Mutating a minibinder against a Prymnesiophyceae kinesin light chain

The target was a kinesin light chain from Prymnesiophyceae, and the sequence used may represent a single domain of it.

Target sequence: QLLQDKGDLTRAEALLGEALQGCRETLGDRDPKTLTSINNLSALLYAKGDLDGAEPLLREVVAGFRDTLGDGHPSTLSFIYGLASLLQEQGKLGEAIPLFREELEGCAARYGEEHKET

The site lay on the helices toward the target's C-terminal end, where hydrophobic and aromatic side chains mix with charged ones. The binder was a helical protein of 93 residues that faced the site with its first two helices.

Starting binder: SKELVEAVEELFQMAVEVVKELMERYEEAKKNGDPEEEARLEPFVRKFLDLYLSLRQLVKRVRRSKNGEDDDEAAEAVAQAAERFEELLEQLN

Computed backbone of the complex, before any changes:
């Protein structure tokens, strides 16, 4: 039973990896669909407990959204927070803190603009 | 109501400042070689970050209440968040 469950996740990982490679080749590494595919694979690795495998993928997602949407965009900040949370779960809170700080400061700036609108 | 908006916005900003202070204290404990303080502070960083996220959503909810009527469930949620904030501060100290 345990081996079957592990086999199902491993098969899903292989399928997601193939889909990602297709997205990279046809759409490019920074295309939103490619970045979404990378995030889906990262989430699967996270679910398997493979935090070390998930980390480089989530770093790529963050870098991609920084490049395409900008550092202060809500989506970019959301993925930054996600990367920081993953690092904290790895026992790397020291590495996570600059990212948490960036999200907090970016969110505060955004709330200032939204407050002015309301 | 405008009072409720102001209350939840203030609580949200307080949570942001507490998280930032905790992260600074964690970095200081690590720099000073104080692993007991690091271990003590680490779960509070997570707990206050969780509260920060809850408050961020609550600010959005309270701001959307445009007709001047109080949203009783939102007001109760703000009160519960304030109680949680005080509880966490007491546990931290």
């Amino acid at each position: 039973q345990l081996l079957q469950d592990k086999g199902d996740l491993t098969r899903a990982e292989a399928l997601l990896g193939e889909a990602l490679q297709g997205c990279r080749e046809t759409l490019g590494d920074r295309d939103p669909k490619t970045l979404t595919s990378i995030n889906n694979l990262s989430a699967l690795l996270y679910a398997k407990g493979d935090l070390d495998g998930a980390e480089p993928l989530l770093r790529e997602v963050v870098a991609g959204f920084r490049d395409t949407l900008g550092d202060g965009h809500p989506s970019t900040l959301s993925f930054i927070y996600g990367l920081a949370s993953l690092l904290q779960e790895q026992g790397k809170l020291g590495e996570a803190i600059p990212l948490f700080r960036e999200e907090l400061e970016g969110c505060a700036a955004r709330y200032g603009e939204e407050h002015k609108e309301t | 109501s405008k009072e409720l908006v102001e209350a939840v916005e203030e609580l949200f900003q307080m949570a942001v400042e507490v998280v930032k202070e905790l992260m600074e204290r964690y970095e200081e404990a690590k720099k000073n070689g104080d692993p007991e303080e690091e271990a003590r502070l680490e779960p509070f960083v997570r707990k206050f970050l969780d509260l920060y996220l809850s408050l961020r959503q609550l600010v959005k909810r309270v701001r959307r209440s445009k007709n001047g009527e109080d949203d009783d469930e939102a007001a109760e949620a703000v009160a519960q968040a304030a109680e949680r904030f005080e509880e966490l501060l007491e546990q931290l100290n």

All structures and effects described here were computed, and none was confirmed by experiment. Each design was made by mutating the best binder so far, called the working design, and was compared with it.

1. R56K in helix 2 was combined with E86D in helix 3. R56 had formed a salt bridge with target E103, while E86 had no regular contact. The design ranked higher and became the working design, carrying both mutations forward. K56 kept the bridge and also lay against target C107, and binder Y52 replaced L53 against target Y81. Lysine may fit this spot more neatly, though its effect was not separated from that of D86, which stayed off the interface.

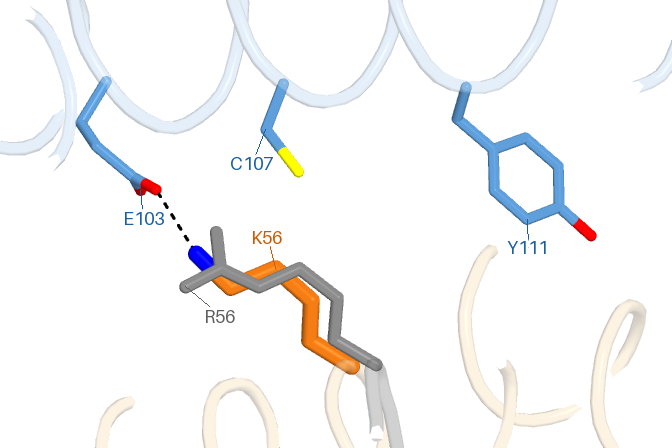
R56K beside target E103, C107 and Y111, with the old side chain gray, the new one orange and the target's residues blue. The close-ups each come from a single predicted structure, whose polar contacts are dashed; only those that persist from model to model count as bonds in the text.

2. V59R put a long, charged side chain in helix 2 where valine had rested on target Y111. Predicted affinity was essentially unchanged, and the working design was kept. R59 still met Y111, but binder F12 lost contact with that ring. Arginine's aliphatic stem probably stood in for valine.

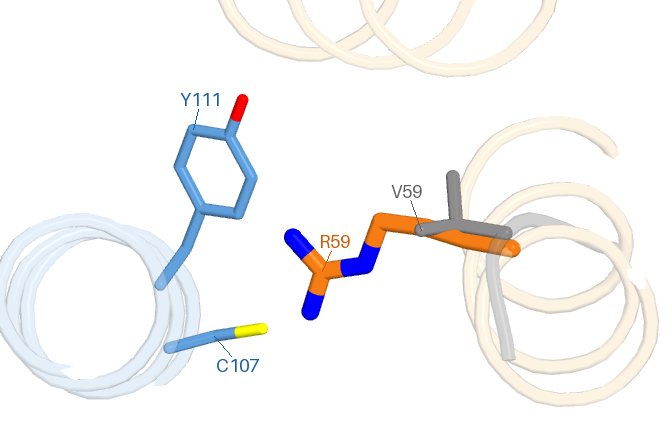
V59R with target C107 and Y111.

3. F12M replaced a helix 1 phenylalanine that had also leaned on target Y111. The design ranked about level and was not adopted. M12 made the same contact, suggesting that a flexible hydrophobic chain could serve here as well as a ring.

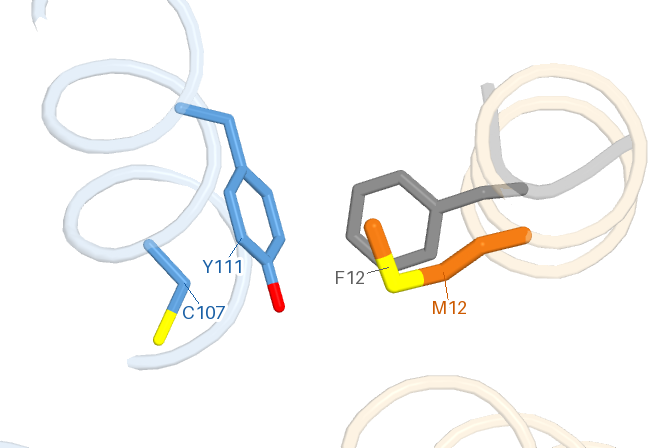
F12M with target C107 and Y111.

4. Y26H and Y52V changed a tyrosine in each interface helix. Y26 had covered target L93 and I97, while Y52 had touched target Y81, E103 and L104 and hydrogen-bonded to E103. The result was a large predicted loss. The binder could not be placed reliably, so no new contacts could be read. Both substitutions removed nonpolar surface, a plausible cause, but their shares were unknown.

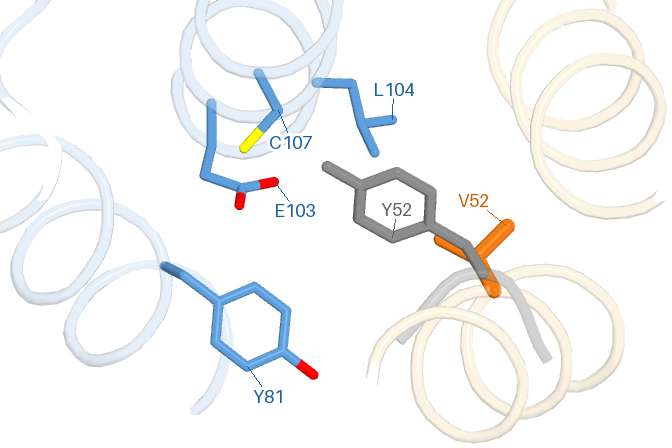
Y52V with target Y81, E103, L104 and C107.

5. K56W exchanged the lysine that bridged to target E103 and touched C107 for a bulky aromatic residue. Predicted affinity decreased sharply. W56 lay against target R110, Y111 and E114 instead. Binder K20, E42 and R46 picked up contacts, while Y52 left target Y81. The added packing apparently could not replace the salt bridge that both arginine and lysine had supplied.

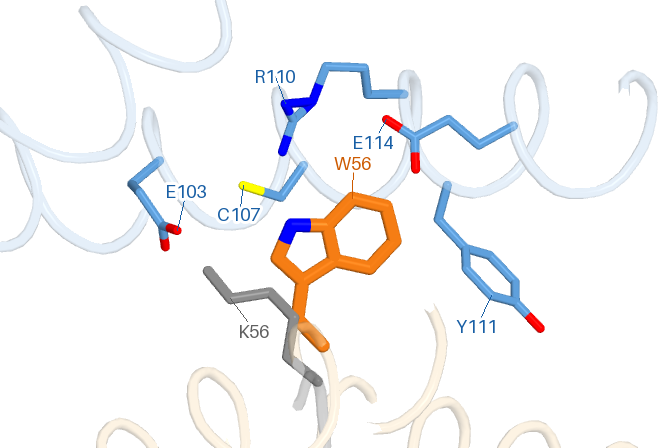
K56W with target E103, C107, R110, Y111 and E114.

6. V19L lengthened a helix 1 side chain that had sat against target L104. The design was far inferior by the score. L19 still touched L104, and binder V16 and K20 now did too, so the contacts did not explain the drop. Leucine's forked end may have been awkward to accommodate.

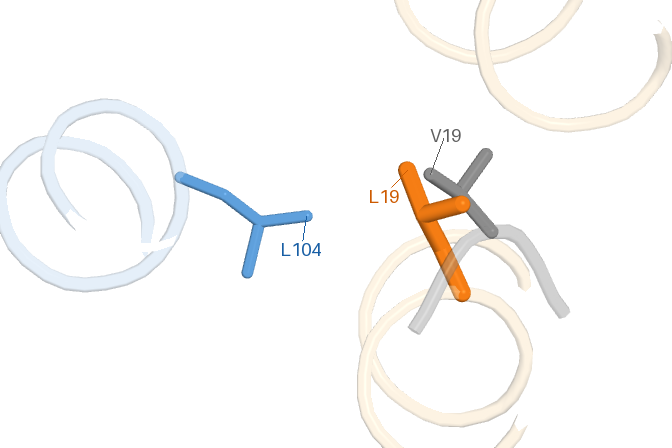
V19L with target L104.

7. Q13M and L49M introduced a methionine into each interface helix. Q13 had only grazed target Y111, and L49 had rested on target F100. This design ranked much lower. M13 settled against Y111, while M49 kept F100 and added packing and a backbone hydrogen bond with target Y81, which binder L53 also reached. These richer contacts gave no reason for the loss, and neither mutation was tested alone.

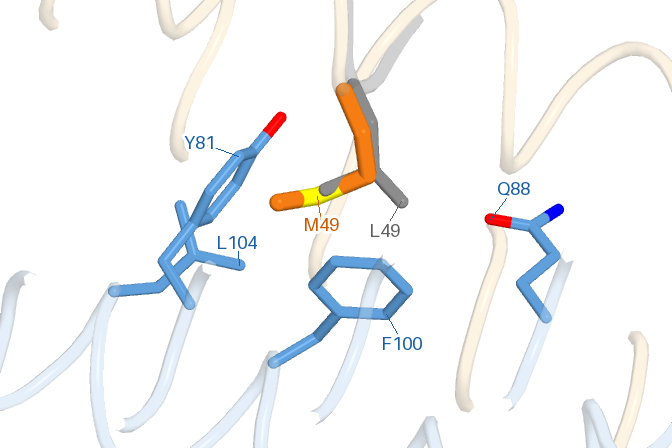
L49M with target Y81, Q88, F100 and L104.

8. Y52W enlarged the ring that had touched target Y81, E103 and L104 and donated a hydrogen bond to E103. A large predicted loss followed. W52 lay against E103, L104 and C107, but had neither the hydrogen bond nor the Y81 contact. Binder V16 gained target L104, and L53 gained Y81. The indole probably could not put a donor where tyrosine held its hydroxyl.

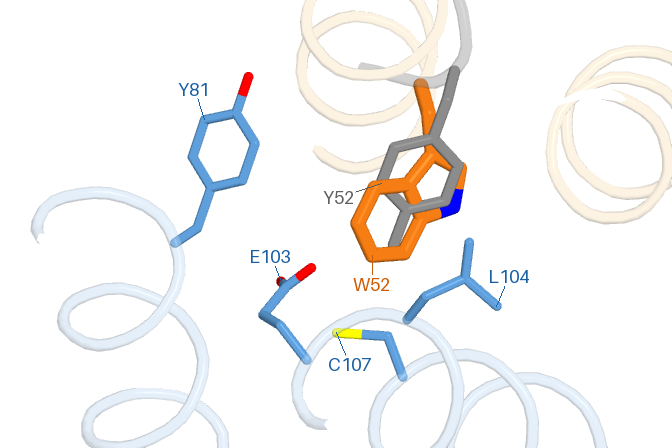
Y52W with target Y81, E103, L104 and C107.

9. M23F placed an aromatic ring in helix 1, where methionine had contacted target I97 and R101. Predicted affinity increased, and this became the working design. F23 retained those contacts and reached target F100 as well. The broad, rigid ring likely filled the hydrophobic patch between I97, F100 and the stem of R101 more completely.

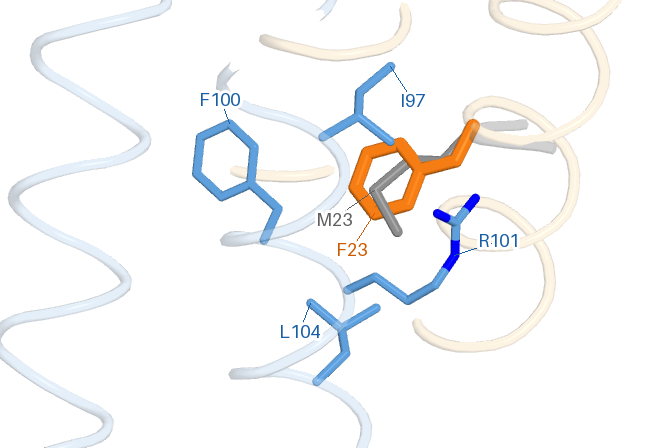
M23F with target I97, F100, R101 and L104.

10. Y52F removed just the hydroxyl from the tyrosine that hydrogen-bonded to target E103 and lay against E103 and L104. The design ranked far below the working design. F52 touched L104 and C107 but no longer engaged E103, and a new salt bridge from binder R63 to target E114 did not compensate. So small a change pointed to the hydroxyl's hydrogen bond as an anchor, in agreement with the tryptophan result.

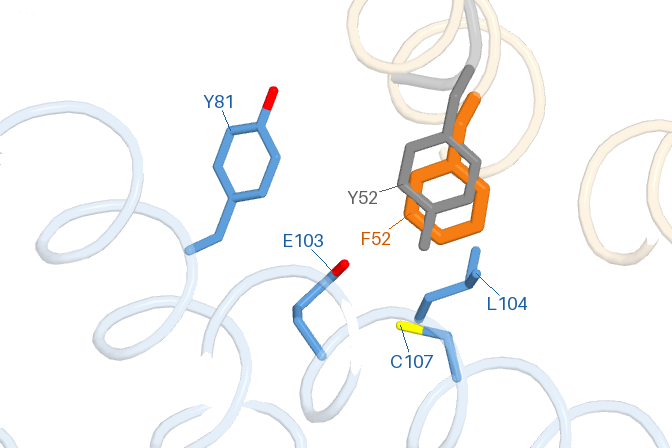
Y52F with target Y81, E103, L104 and C107.

11. E24Y in helix 1 came with V45S in helix 2. E24 had made only glancing contact with target R101, and V45 had packed against target L93. There was no clear predicted gain or loss, and neither mutation was kept. Y24 remained peripheral, while S45 gave up L93 for a hydrogen bond to target Q88. The polar contact may have offset the lost packing.

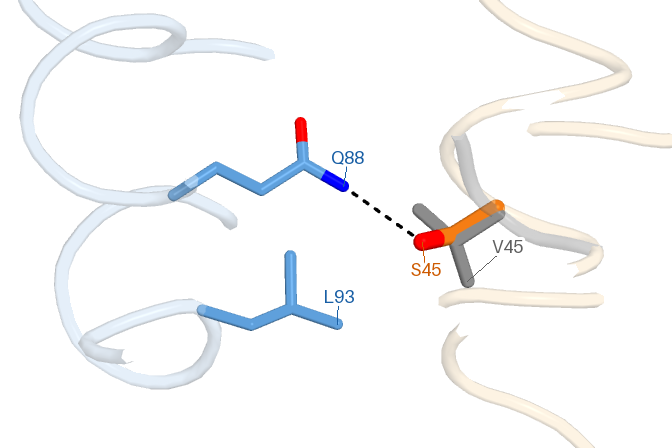
V45S with target Q88 and L93.

12. V19M and E24Q altered the valine against target L104 and the glutamate at the fringe of target R101. The design was about equal by the score, so the working design stood. M19 and Q24 kept their predecessors' contacts. Binder K30 reached target G94, L49 reached Y81 and R63 bridged to E114, while binder R46 lost its hydrogen bond to target Q88 and K56 left C107. Since methionine was tolerated in this pairing, leucine's earlier cost at position 19 probably reflected shape more than size.

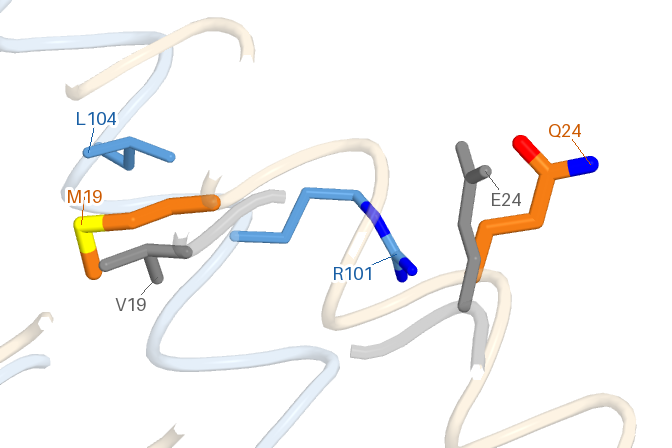
V19M and E24Q with target R101 and L104.

13. L49I and Y52H changed neighbors on helix 2. L49 had contacted target F100, and Y52 had touched target L104 and packed and hydrogen-bonded with E103. Predicted affinity fell steeply. I49 held on to F100, but H52 touched only L104. Binder R46 also lost target Q88, and V59 lost Y111. Histidine was probably too short to reach E103, consistent with the other replacements of Y52, although I49 may have contributed.

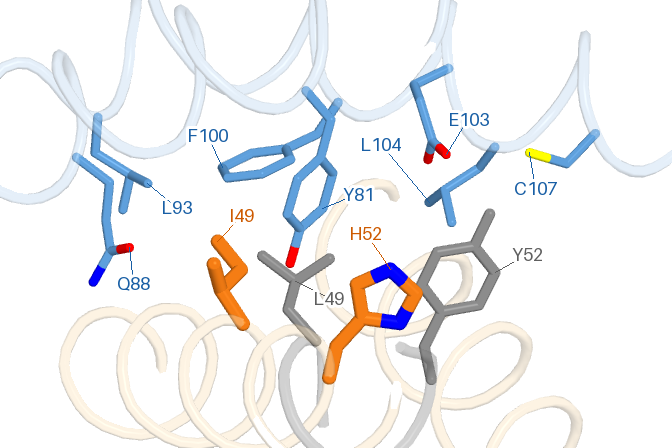
Y52H and L49I with target Y81, Q88, L93, F100, E103, L104 and C107.

14. E24D shortened the glutamate that skimmed target R101, and L53I moved the branch point of the leucine against target Y81. The pair brought a large predicted loss. D24 formed a salt bridge with R101 and I53 still met Y81, but the binder shifted on the target. Binder R46 lost its bond to target Q88, Y52 its packing on E103, and K56 its contact with C107. Either mutation could have caused the shift, which seemed to cost more than the bridge offered.

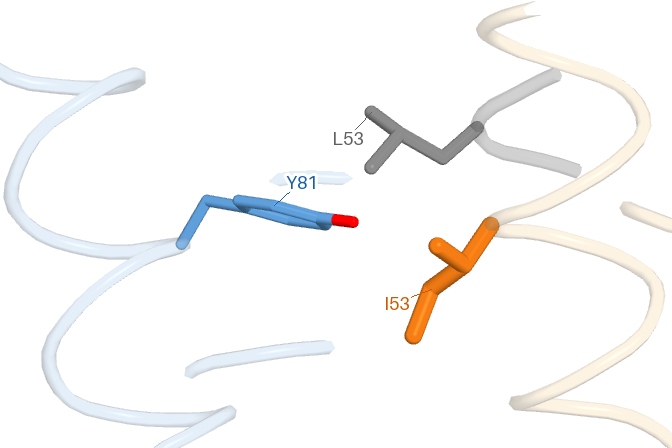
L53I with target Y81.

15. L49T and R63F were both in helix 2. L49 had rested on target F100, while R63 had packed and hydrogen-bonded with target Y111. The design ranked lower. T49 kept F100 and made a backbone hydrogen bond with target Y81, but F63 found no lasting partner, and binder R46 lost its bond to target Q88. Losing arginine's contacts or shrinking the hydrophobic residue at 49 could each explain the decline.

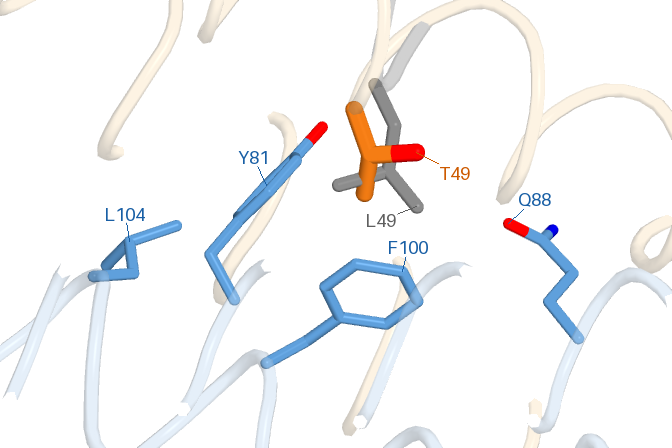
L49T with target Y81, Q88, F100 and L104.

16. E9F and K20L made two charged helix 1 residues hydrophobic. E9 had lain against target Y111, and K20 against target L104. The design was superior by the score, and both mutations entered the working design. F9 spread across Y111, G112 and H115, while L20 touched R101 as well as L104. Binder E6 gained a hydrogen bond to target H115, F12 reached A108, and K56 made a backbone hydrogen bond with Y111. Better nonpolar coverage and the removal of a positive charge near R101 were plausible reasons, but the credit belonged to the pair.

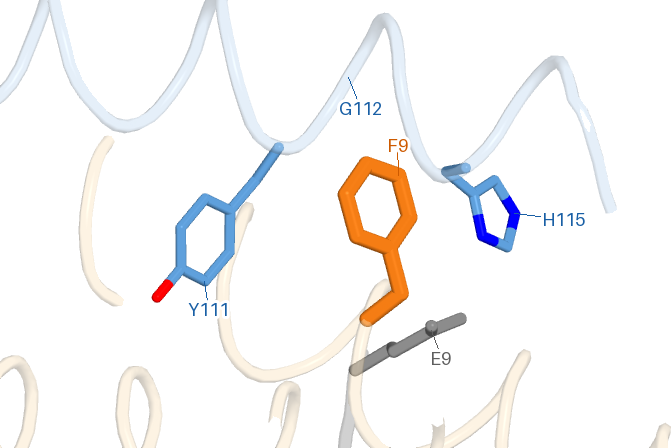
E9F with target Y111, G112 and H115.

17. E6D shortened the helix 1 glutamate that hydrogen-bonded to target H115. The ranking hardly moved, and E6 was retained. D6 made the same bond, so either acidic side chain appeared able to reach the histidine.

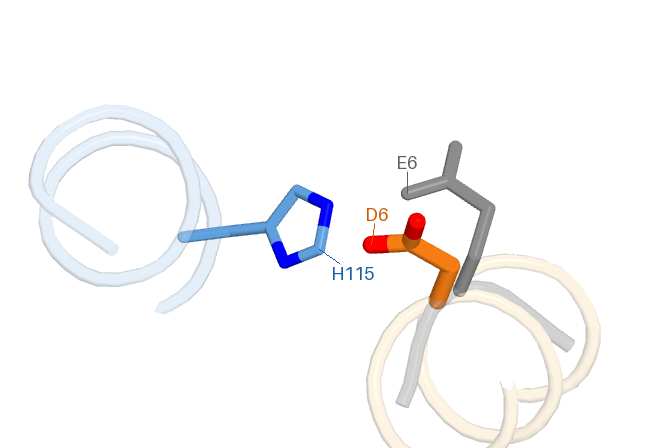
E6D with target H115.

18. L20E and E24P changed successive turns of helix 1. L20 had packed against target R101 and L104, while E24 had just brushed R101. Predicted affinity decreased greatly. E20 bridged to R101 but left L104, and P24 made no consistent contact. The binder moved: F9 exchanged target G112 and H115 for L104 and C107, V5 met Y111, and E6 lost its bond to H115. Proline may have distorted the helix, or glutamate may have suited the nonpolar patch poorly, and the design could not distinguish these causes.

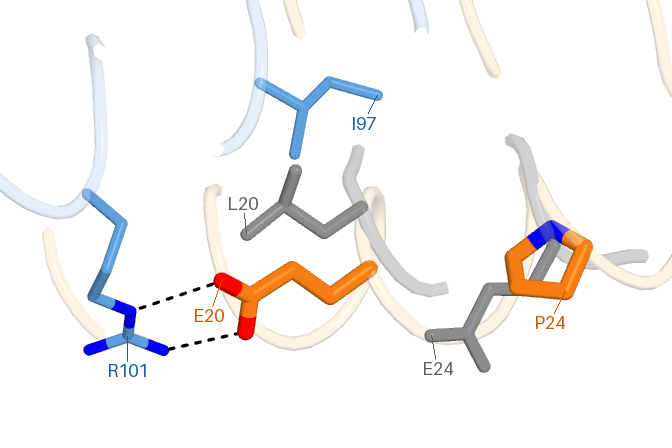
L20E and E24P with target I97 and R101, the earlier binder superimposed on the new model.

The best design overall was design 16, carrying E9F, K20L, M23F, R56K and E86D. It ranked far higher than the starting binder, and its interface was predicted with confidence.

Final binder: SKELVEAVFELFQMAVEVVLELFERYEEAKKNGDPEEEARLEPFVRKFLDLYLSLKQLVKRVRRSKNGEDDDEAAEAVAQAAERFDELLEQLN

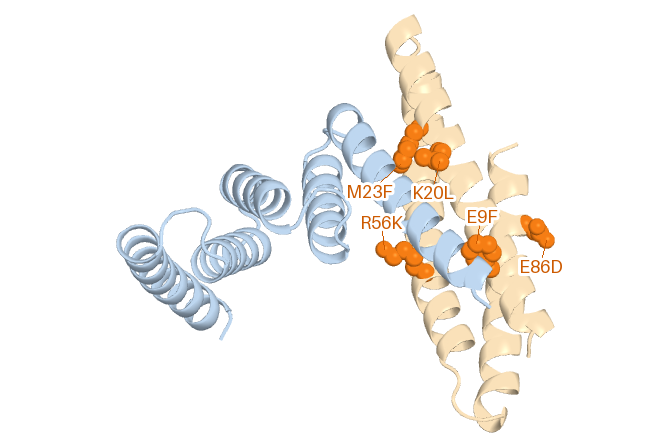
The whole final complex, with the target pale blue, the binder pale orange and side chains that differ from the start as orange spheres.

The predictions favored a hydrophobic face along target L93, I97, F100 and L104, with polar anchors at target E103. Binder position 52 needed tyrosine, most likely for its hydroxyl, and position 56 did best with a positive side chain, lysine in the best design. Phenylalanine at 23 was the one gain isolated to a single mutation. Phenylalanine at 9, against target Y111, G112 and H115, and leucine at 20, against R101 and L104, were favored together. Binder Y26, L49 and L53 supplied further packing, and E27 and R63 made polar contacts with target R101 and E114, though their individual importance was not established. Positions 6, 12 and 59 tolerated the alternatives tried.

The predictions argued against replacing Y52, putting tryptophan at 56 or putting leucine at 19, where valine sufficed. Changes at 49 and 53, and aspartate or proline at 24, appeared only in lower-ranked pairs and warranted caution. Extra contacts alone were a poor guide, and new salt bridges to target R101 did not pay off when the binder shifted and lost existing contacts.